# Sequence Edits in a Minibinder Against a DUF5615 Family PIN-like Protein

The target was a DUF5615 family PIN-like protein from Gammaproteobacteria.

Target sequence: MTGLRLLADENIAAPLVHVLRRANIDVIYVAEIASGITDDEVLEKARREGRLLLTEDKDFGELVFRMKRDLPGVIMLRLPIAPVEIYRSYVLSVLERYADKFSGCYTVIEQKRVRFRPLPTAGNGEL

Starting design, a 65-residue minibinder and the first template: QIVSFSILKKVYKILKKLGIKIKTKEDLKKALKEAKKRLEEGGDDEDEIDWEEVEKIFLRELELQ

Backbone model:
């Protein structure tokens, strides 16, 4: 059990959310929430609840990074099309292996590597 | 050593091509040994693949079925 708490945006595949929950990862899945929730509402929910944002949407993930939102962290999936079994098993393995490294980072999970990039201004000493 | 997604996909494709019914951990070990052999023959980037982690990932998929 990794202690990760995630907010998965609407574009995350349901089979991935399912396997993460079976692995006892606490995931709120936007697709299960009432339709019409905006990107801003998703970001605010992640911030308010202290959840890492899980997303496949490059533009959305980059928006978060450029706007310097005060989020606990972002996990961006940039993987090519693959059989769903491999996709979900791989993502789960990465989340479990690096569970302690996501906080404070904009993380990109790519085909050949996982990149950790500190969020600018996250936890900016004023607290 | 992290197992890359690209390597995991290649191994998966070989396993599917073998057509072997994988019902047990022993079946998986045998299939992965053959997949390793085929990757070595293909000249792919084989730098320090953590085959123990590959096995763990595929065991988890077997369990989820």
């Amino acid at each position: 059990m990794t202690g990760l708490r995630l907010l998965a945006d609407e574009n995350i595949a349901a089979p991935l959310v399912h396997v993460l929950r079976r692995a006892n990862i606490d995931v709120i899945y936007v697709a299960e929430i009432a339709s019409g929730i905006t990107d801003d509402e998703v970001l605010e929910k992640a911030r308010r609840e202290g959840r890492l944002l899980l997303t496949e949407d490059k533009d959305f993930g980059e928006l978060v990074f450029r706007m310097k939102r005060d989020l606990p962290g972002v996990i961006m999936l940039r993987l090519p099309i693959a059989p769903v079994e491999i996709y979900r098993s791989y993502v789960l393995s990465v989340l479990e292996r690096y569970a302690d490294k996501f906080s404070g980072c904009y993380t990109v999970i790519e085909q050949k590597r996982v990149r950790f990039r500190p969020l600018p201004t996250a936890g900016n000493g004023e607290l | 050593q992290i197992v890359s997604f690209s390597i995991l996909k290649k191994v998966y494709k070989i396993l599917k091509k073998l057509g072997i019914k994988i019902k047990t951990k022993e079946d998986l070990k045998k299939a992965l040994k053959e997949a390793k052999k085929r990757l070595e023959e293909g000249g792919d980037d084989e730098d320090e693949i953590d085959w123990e982690e590959v096995e763990k990932i595929f065991l988890r998929e077997l369990e989820l079925q």

All structures and binding effects described here are computed predictions, not experimental results.

## 1. F5→W with K9→Y

The predicted outcome of F5→W with K9→Y for engagement of the target was a large loss, and the template was kept. Both residues lie on the binder's helix 1. In the template, F5 filled a largely nonpolar pocket formed by the target's L79, P80, A82, I86, Y87 and Y90, and also lay against Q111, with which it shared a backbone-to-backbone hydrogen bond. K9 rested on the target's A82. The model could not place the mutant reliably, so no new contacts can be described. Tryptophan may have been too large for the space that held phenylalanine, but the share of each edit remains unknown.

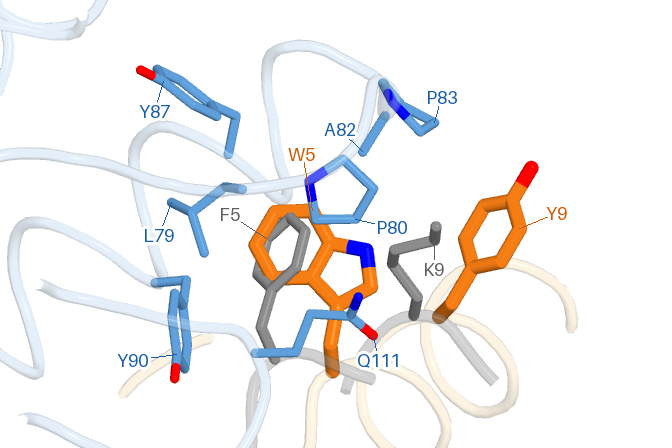
Close-up of F5→W and K9→Y (old side chains gray, new ones orange, target residues blue), with L79, P80, A82, P83, Y87, Y90 and Q111 of the target drawn. These views use one predicted model apiece and draw its polar contacts as dashes; the description keeps to bonds found in a majority of the models.

## 2. Y12→R with F58→L

In the Y12→R, F58→L variant, the bond with the target was predicted to be far weaker than in the template, which was retained. Y12, on helix 1, had packed against the target's P83 and I86. F58, on helix 3, had covered I86 from the other helix. No trustworthy arrangement of the mutant emerged. Arginine probably suited this nonpolar patch poorly because it brought a charge where an aromatic ring had been. With two edits made together, the effect of leucine at position 58 could not be judged.

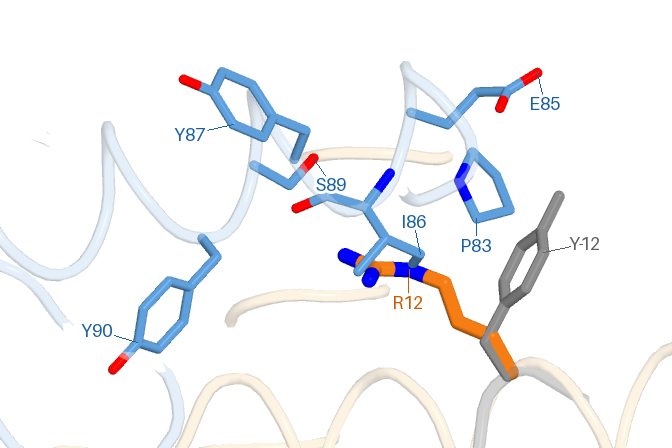
Close-up of Y12→R, laid onto the earlier design's pose, with the target's P83, E85, I86, Y87, S89 and Y90.

## 3. E61→Y

The E61→Y mutant was predicted to bind the target far less avidly than the template, so the edit was dropped. E61, on helix 3, had formed a salt bridge with the target's R88 and a hydrogen bond to S89. The model gave no dependable position for the tyrosine mutant. A likely reason is that tyrosine, being uncharged, could not replace the salt bridge to R88. As the only edit in this mutant, it accounted for the whole predicted loss.

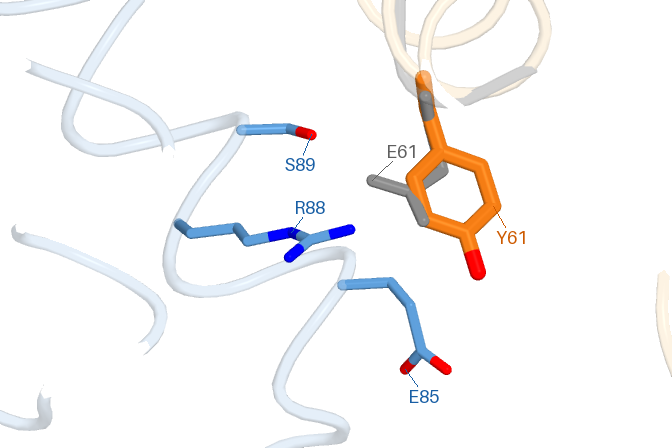
Close-up of E61→Y, laid onto the earlier design's pose, with the target's E85, R88 and S89.

## 4. E53→D with I57→P

The predicted outcome of E53→D with I57→P for engagement of the target was a loss, and the template did not change. Both positions are on helix 3. E53 had paired its negative charge with the target's R97, while I57 had packed on S89 and S93. The mutant's placement was too uncertain to read. Proline is a poor fit within a helix, which may have disturbed the surface carrying these contacts. Aspartate kept the charge of glutamate, but this mutant could not show whether that was enough.

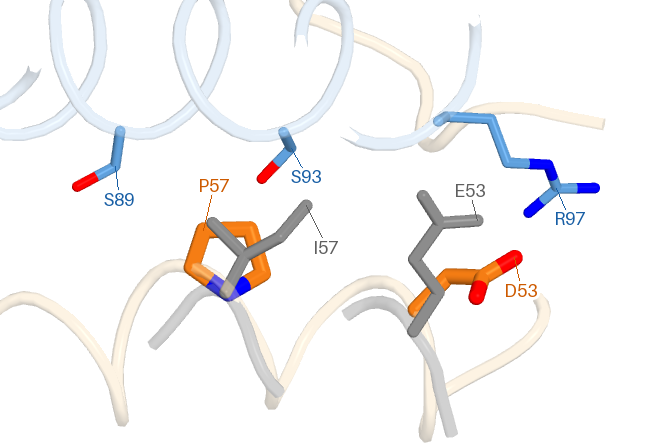
Close-up of I57→P and E53→D, with the target's S89, S93 and R97.

## 5. V3→L with L64→R

In the V3→L, L64→R variant, the bond with the target was predicted to be about as strong as in the template, and the edits were not carried forward. V3, in the N-terminal loop, had made only slight contact with the target's Y90; L3 formed a hydrogen bond to Y90 through its backbone. L64, on helix 3, had packed on V19 and R22. R64 instead lay against R88, close to two like charges, R22 and R88. Elsewhere, F5 gained a backbone hydrogen bond to Y90, E53 a hydrogen bond to S93, and K56 a salt bridge with E96, while K9 lost its contact with A82. The repulsion expected around R64 may have been offset by these gains.

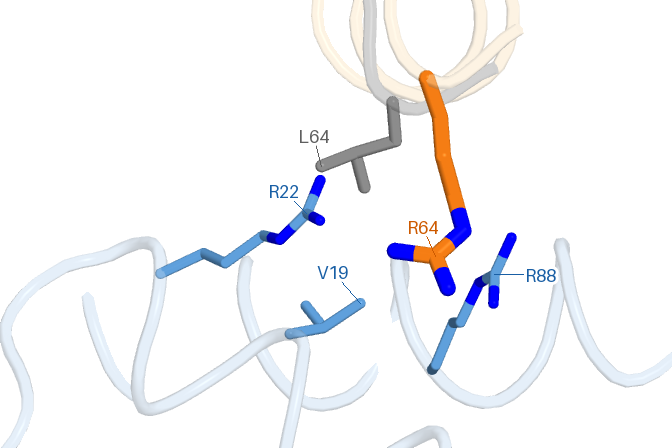
Close-up of L64→R, with the target's V19, R22 and R88.

## 6. E53→S with F58→M

The E53→S, F58→M mutant was predicted to bind the target less avidly than the template, which stayed in place. On helix 3, E53 had held the salt bridge with the target's R97, and F58 had packed on I86. The model did not settle on a clear pose for the mutant. Serine has no charge with which to answer R97, a plausible source of loss. Methionine at position 58 was still nonpolar but no longer aromatic, and its contribution could not be separated.

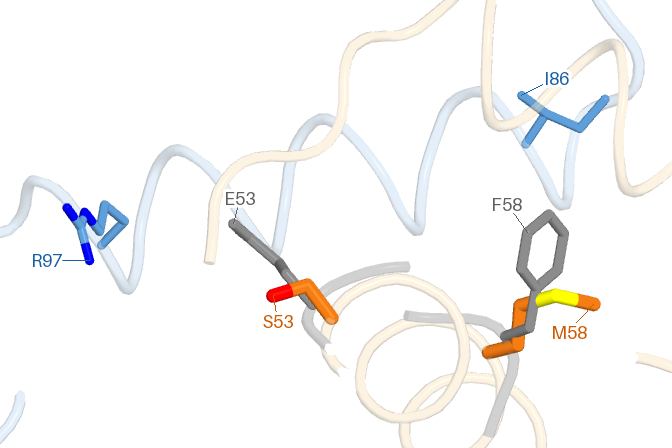
Close-up of F58→M and E53→S, with the target's I86 and R97.

## 7. Y12→R

The predicted outcome of Y12→R alone for engagement of the target was a large loss, and the template was again kept. The tyrosine had lain on the target's P83 and I86, and the arginine mutant could not be placed with any certainty. The charged side chain was probably a poor substitute for an aromatic ring on this nonpolar patch. This mutant isolated one edit from the second trial: arginine at position 12 was enough for a large predicted loss without any change at F58.

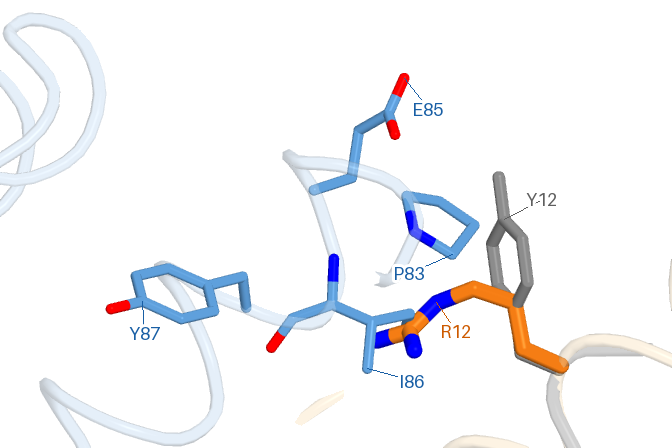
Close-up of Y12→R, laid onto the earlier design's pose, with the target's P83, E85, I86 and Y87.

## 8. Q1→S with K13→Y

In the Q1→S, K13→Y variant, the bond with the target was predicted to be stronger than in the template, and both edits were carried forward. Q1, in the N-terminal loop, had formed a backbone hydrogen bond to the target's R97; S1 kept only a light touch on that residue. K13, on helix 1, had made no lasting contact, whereas Y13 packed on P83. The side chain of K9 also gained a hydrogen bond to the backbone of the target's I81. An aromatic ring suits a proline surface, so Y13 may have helped, though the edits were not tested apart.

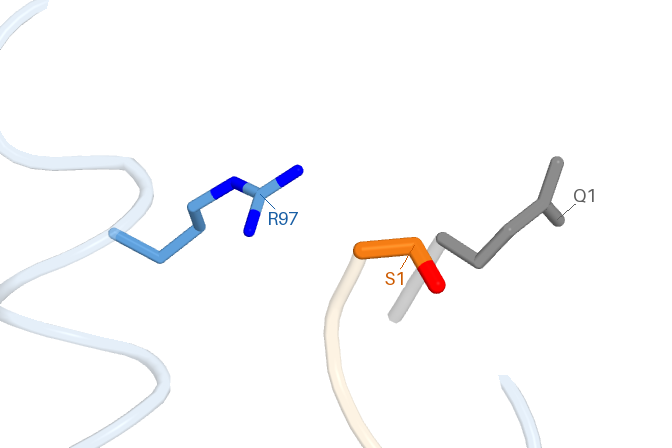
Close-up of Q1→S, with the target's R97.

## 9. L8→M with F58→M

The L8→M, F58→M mutant was predicted to bind the target about as well as the template, so the template stood. L8, on helix 1, had packed on the target's Y90; M8 touched I86 and Y90 only lightly. F58, on helix 3, had packed on I86, but M58 held no lasting contact. The K9 bond to I81 and the E61 hydrogen bond to S89 were also lost. In return, I2 packed on R97, E61 packed on R88, and S6 formed a backbone-to-backbone hydrogen bond with Q111. These gains may have balanced the losses.

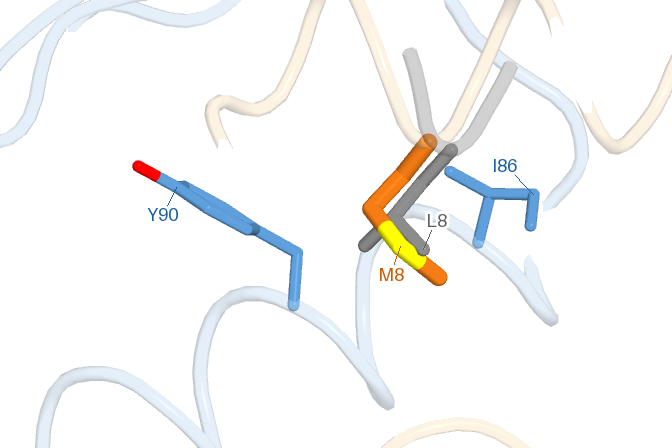
Close-up of L8→M, with the target's I86 and Y90.

## 10. R60→Y

The predicted outcome of R60→Y for engagement of the target was a loss, and the edit was not kept. R60, on helix 3, had packed on the target's L92 and formed a salt bridge with E96. Y60 packed on V19 instead. I2 gained contact with R97, but K9 lost its bond to I81, and L64 lost both its packing on V19 and its backbone hydrogen bond to R22. The uncharged tyrosine could not answer E96, which probably contributed to the loss.

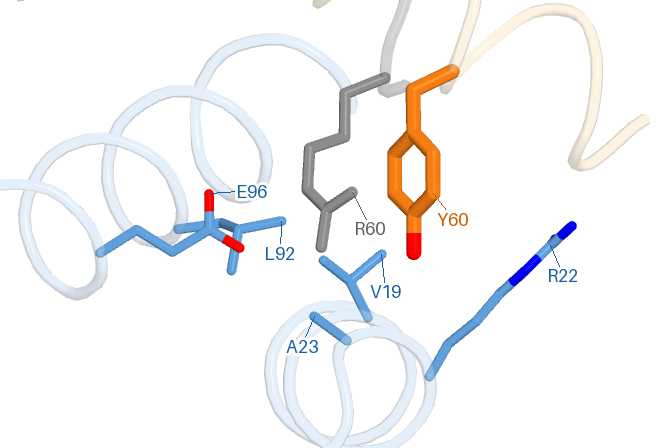
Close-up of R60→Y, with the target's V19, R22, A23, L92 and E96.

## 11. I2→R with L8→I

In the I2→R, L8→I variant, the bond with the target was predicted to be far weaker than in the template, which was left unchanged. I2, in the N-terminal loop, had packed on the target's V94, and L8, on helix 1, on Y90. The mutant's pose could not be resolved. Arginine put a charge where a nonpolar side chain had met valine, a likely mismatch. Isoleucine was a milder change, but its effect was not isolated.

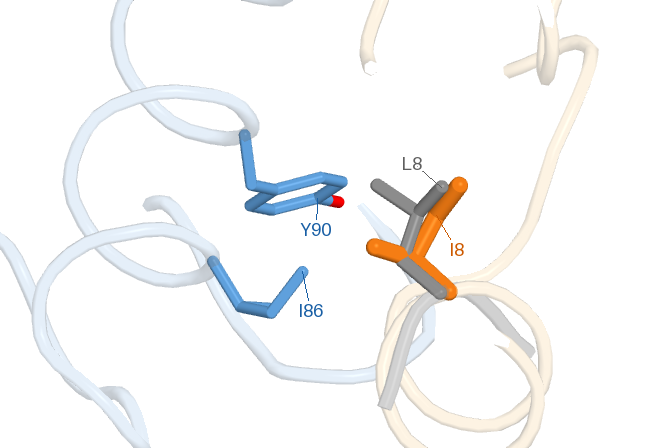
Close-up of L8→I, laid onto the earlier design's pose, with the target's I86 and Y90.

## 12. K9→L

The K9→L mutant was predicted to bind the target more avidly than the template, and it became the new template. On helix 1, K9 had packed on the target's A82 and hydrogen-bonded through its side chain to the backbone of I81. L9 gave up that bond and brushed against A82, P83 and I86. An uncharged, nonpolar side chain probably suited these neighbors better than lysine, although such light contacts do not fully explain the gain.

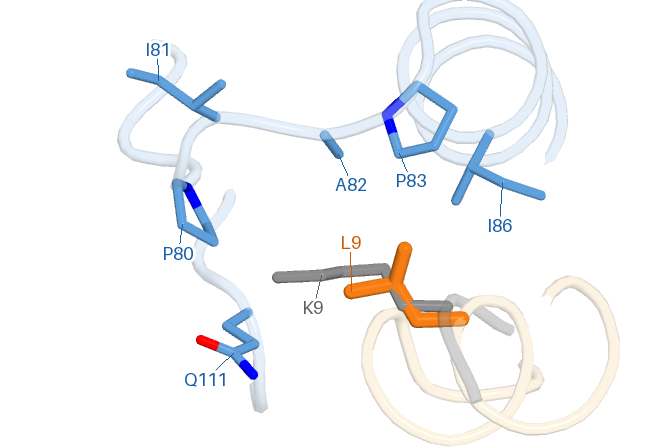
Close-up of K9→L, with the target's P80, I81, A82, P83, I86 and Q111.

## 13. S6→E

The predicted outcome of S6→E for engagement of the target was an improvement, and the edit was carried forward. S6, on helix 1, had made only slight contact with the target's Q111. E6 packed on Q111 and K112 and shared a backbone-to-backbone hydrogen bond with Q111. L9 also settled more firmly on A82. Glutamate's negative charge was probably welcome beside the positive K112, although no salt bridge appeared in the model.

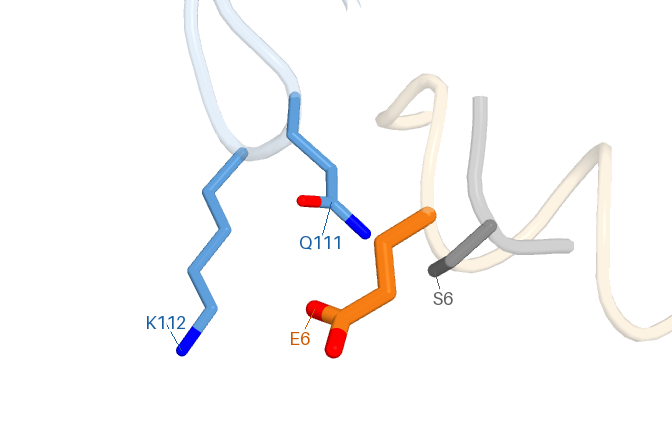
Close-up of S6→E, with the target's Q111 and K112.

## 14. S1→N with E61→A

In the S1→N, E61→A variant, the bond with the target was predicted to be stronger than in the template, and both edits were adopted. N1, in the loop, lightly touched the target's R97 and Y98, where S1 had touched only R97. On helix 3, E61 had packed on E85, paired with R88 and hydrogen-bonded to S89; A61 only grazed E85 and S89. I57 gained a backbone hydrogen bond to S89 and packing on Y90, while Y12 lost contact with I86 and L64 with R22. Losing a salt bridge would not itself predict a gain, and the contacts leave this result only partly explained. One possibility is that alanine removed a negative charge beside E85.

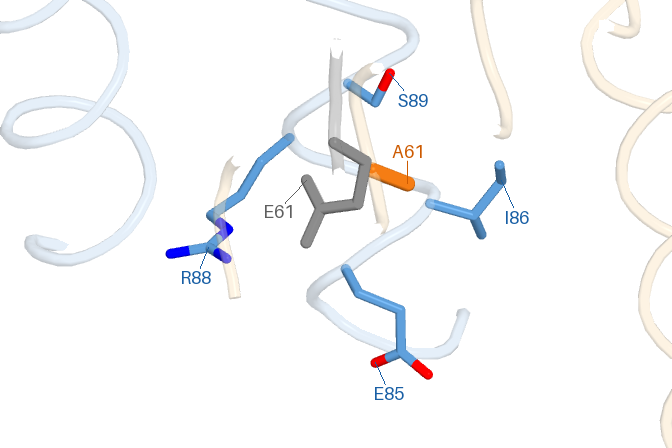
Close-up of E61→A, with the target's E85, I86, R88 and S89.

## 15. E6→Q with L8→A

The E6→Q, L8→A mutant was predicted to bind the target far less avidly than the template, which was retained. Both edits were on helix 1. Q6 lost the backbone pairing with the target's Q111 and touched Q111 and K112 only lightly. A8 packed on I86 rather than Y90. The whole pose shifted: I2 exchanged S93, V94 and its backbone hydrogen bond to Y98 for packing on Y90, while L9 gained P80 and I86. Alanine's small side chain probably covered less nonpolar surface than leucine, but the loss cannot be assigned to either edit alone.

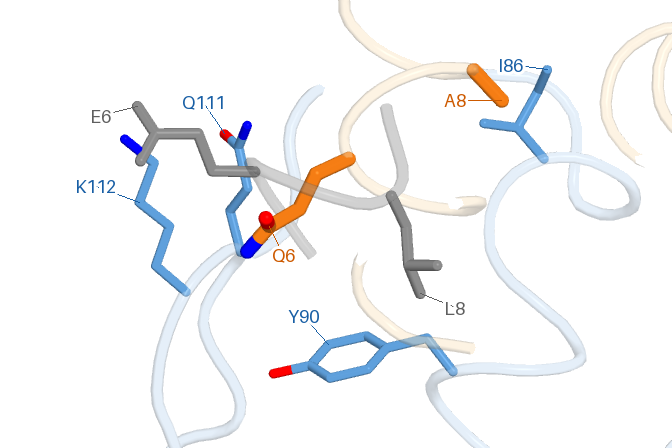
Close-up of E6→Q and L8→A, with the target's I86, Y90, Q111 and K112.

## 16. F5→V with R60→F

The predicted outcome of F5→V with R60→F for engagement of the target was a large loss, and neither edit was kept. V5, on helix 1, held on to the target's Y87, Y90 and Q111 but lost L79, P80, A82 and I86, along with its backbone hydrogen bonds to Y90 and Q111. F60, on helix 3, lost L92 and the salt bridge with E96, and only grazed E85. The pose moved, and I2 lost S93, V94 and its bond to Y98. E6 gained a salt bridge with K112, and L9 gained P80 and I86, without rescuing the prediction. Valine was probably too small to fill the pocket that phenylalanine had occupied, though the edits' shares stayed unresolved.

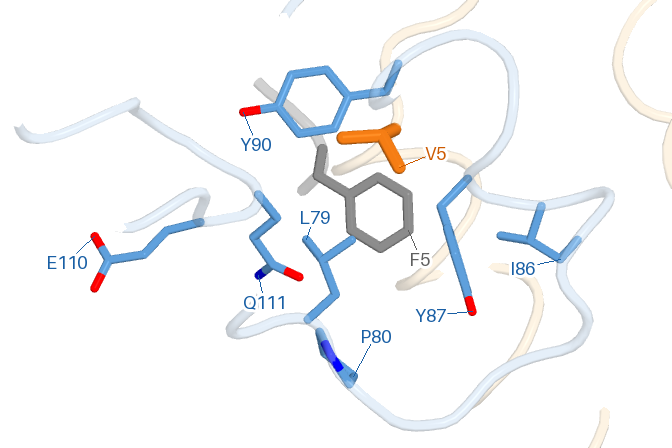
Close-up of F5→V, with the target's L79, P80, I86, Y87, Y90, E110 and Q111.

## 17. E53→D

In the E53→D variant, the bond with the target was predicted to be about as strong as in the template, so the template remained. D53, on helix 3, preserved the salt bridge with the target's R97, and I2 gained packing on the same residue. The shared negative charge of the two side chains probably explains why the exchange was tolerated.

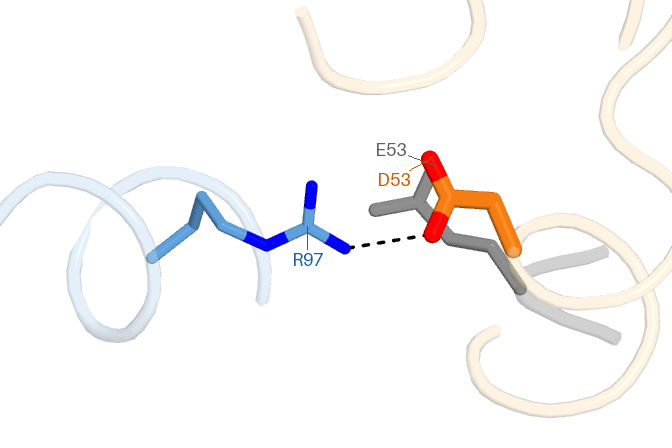
Close-up of E53→D, with the target's R97.

## The resulting design

The best design was the template from the fourteenth trial. It differed from the starting design by Q1→N, S6→E, K9→L, K13→Y and E61→A, and was predicted to bind far better than that design.

Final sequence: NIVSFEILLKVYYILKKLGIKIKTKEDLKKALKEAKKRLEEGGDDEDEIDWEEVEKIFLRALELQ

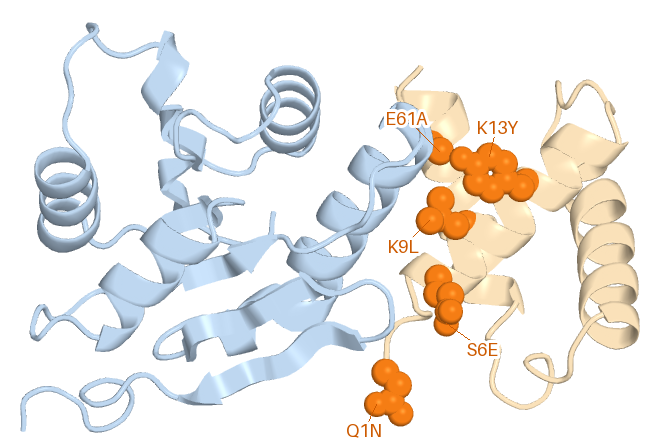
The whole final complex, with the target in pale blue, the binder in pale orange, and the side chains that differ from the start shown as orange spheres.

## What this target wants from a binder

The predictions favored a nonpolar helix 1 against the target's L79 to Y90 region. F5 was its center: both the larger tryptophan and the smaller valine accompanied large losses, though always beside another edit. Position 12 favored tyrosine, and arginine there was harmful on its own. Leucine was favored over lysine at position 9. Tyrosine at position 13 arrived with a gain, but alongside a change at position 1. At position 8, a sizeable nonpolar side chain seems prudent: methionine was tolerated in a pair, while isoleucine and alanine appeared only in pairs that lost heavily.

Around this core, charge mattered. Position 53 wanted a negative side chain facing the target's R97, and aspartate served as well as glutamate. Position 60 favored arginine, which packed on L92 and paired with E96; tyrosine alone was worse. Position 6 favored glutamate over serine beside Q111 and K112. Position 61 was less simple: tyrosine was strongly disfavored, yet alanine was accepted in a pair that improved, so its salt bridge to R88 did not appear essential.

The remaining lessons are weaker. I2 and I57 made nonpolar contacts, and arginine at the first and proline at the second are best avoided, though each was tested only in a pair. F58 covered I86, but methionine there came with both a loss and an unchanged result. Overall, the predictions favor filling the nonpolar pocket with well-sized side chains, matching charges at its edge, and keeping arginine off the nonpolar patch at P83 and I86.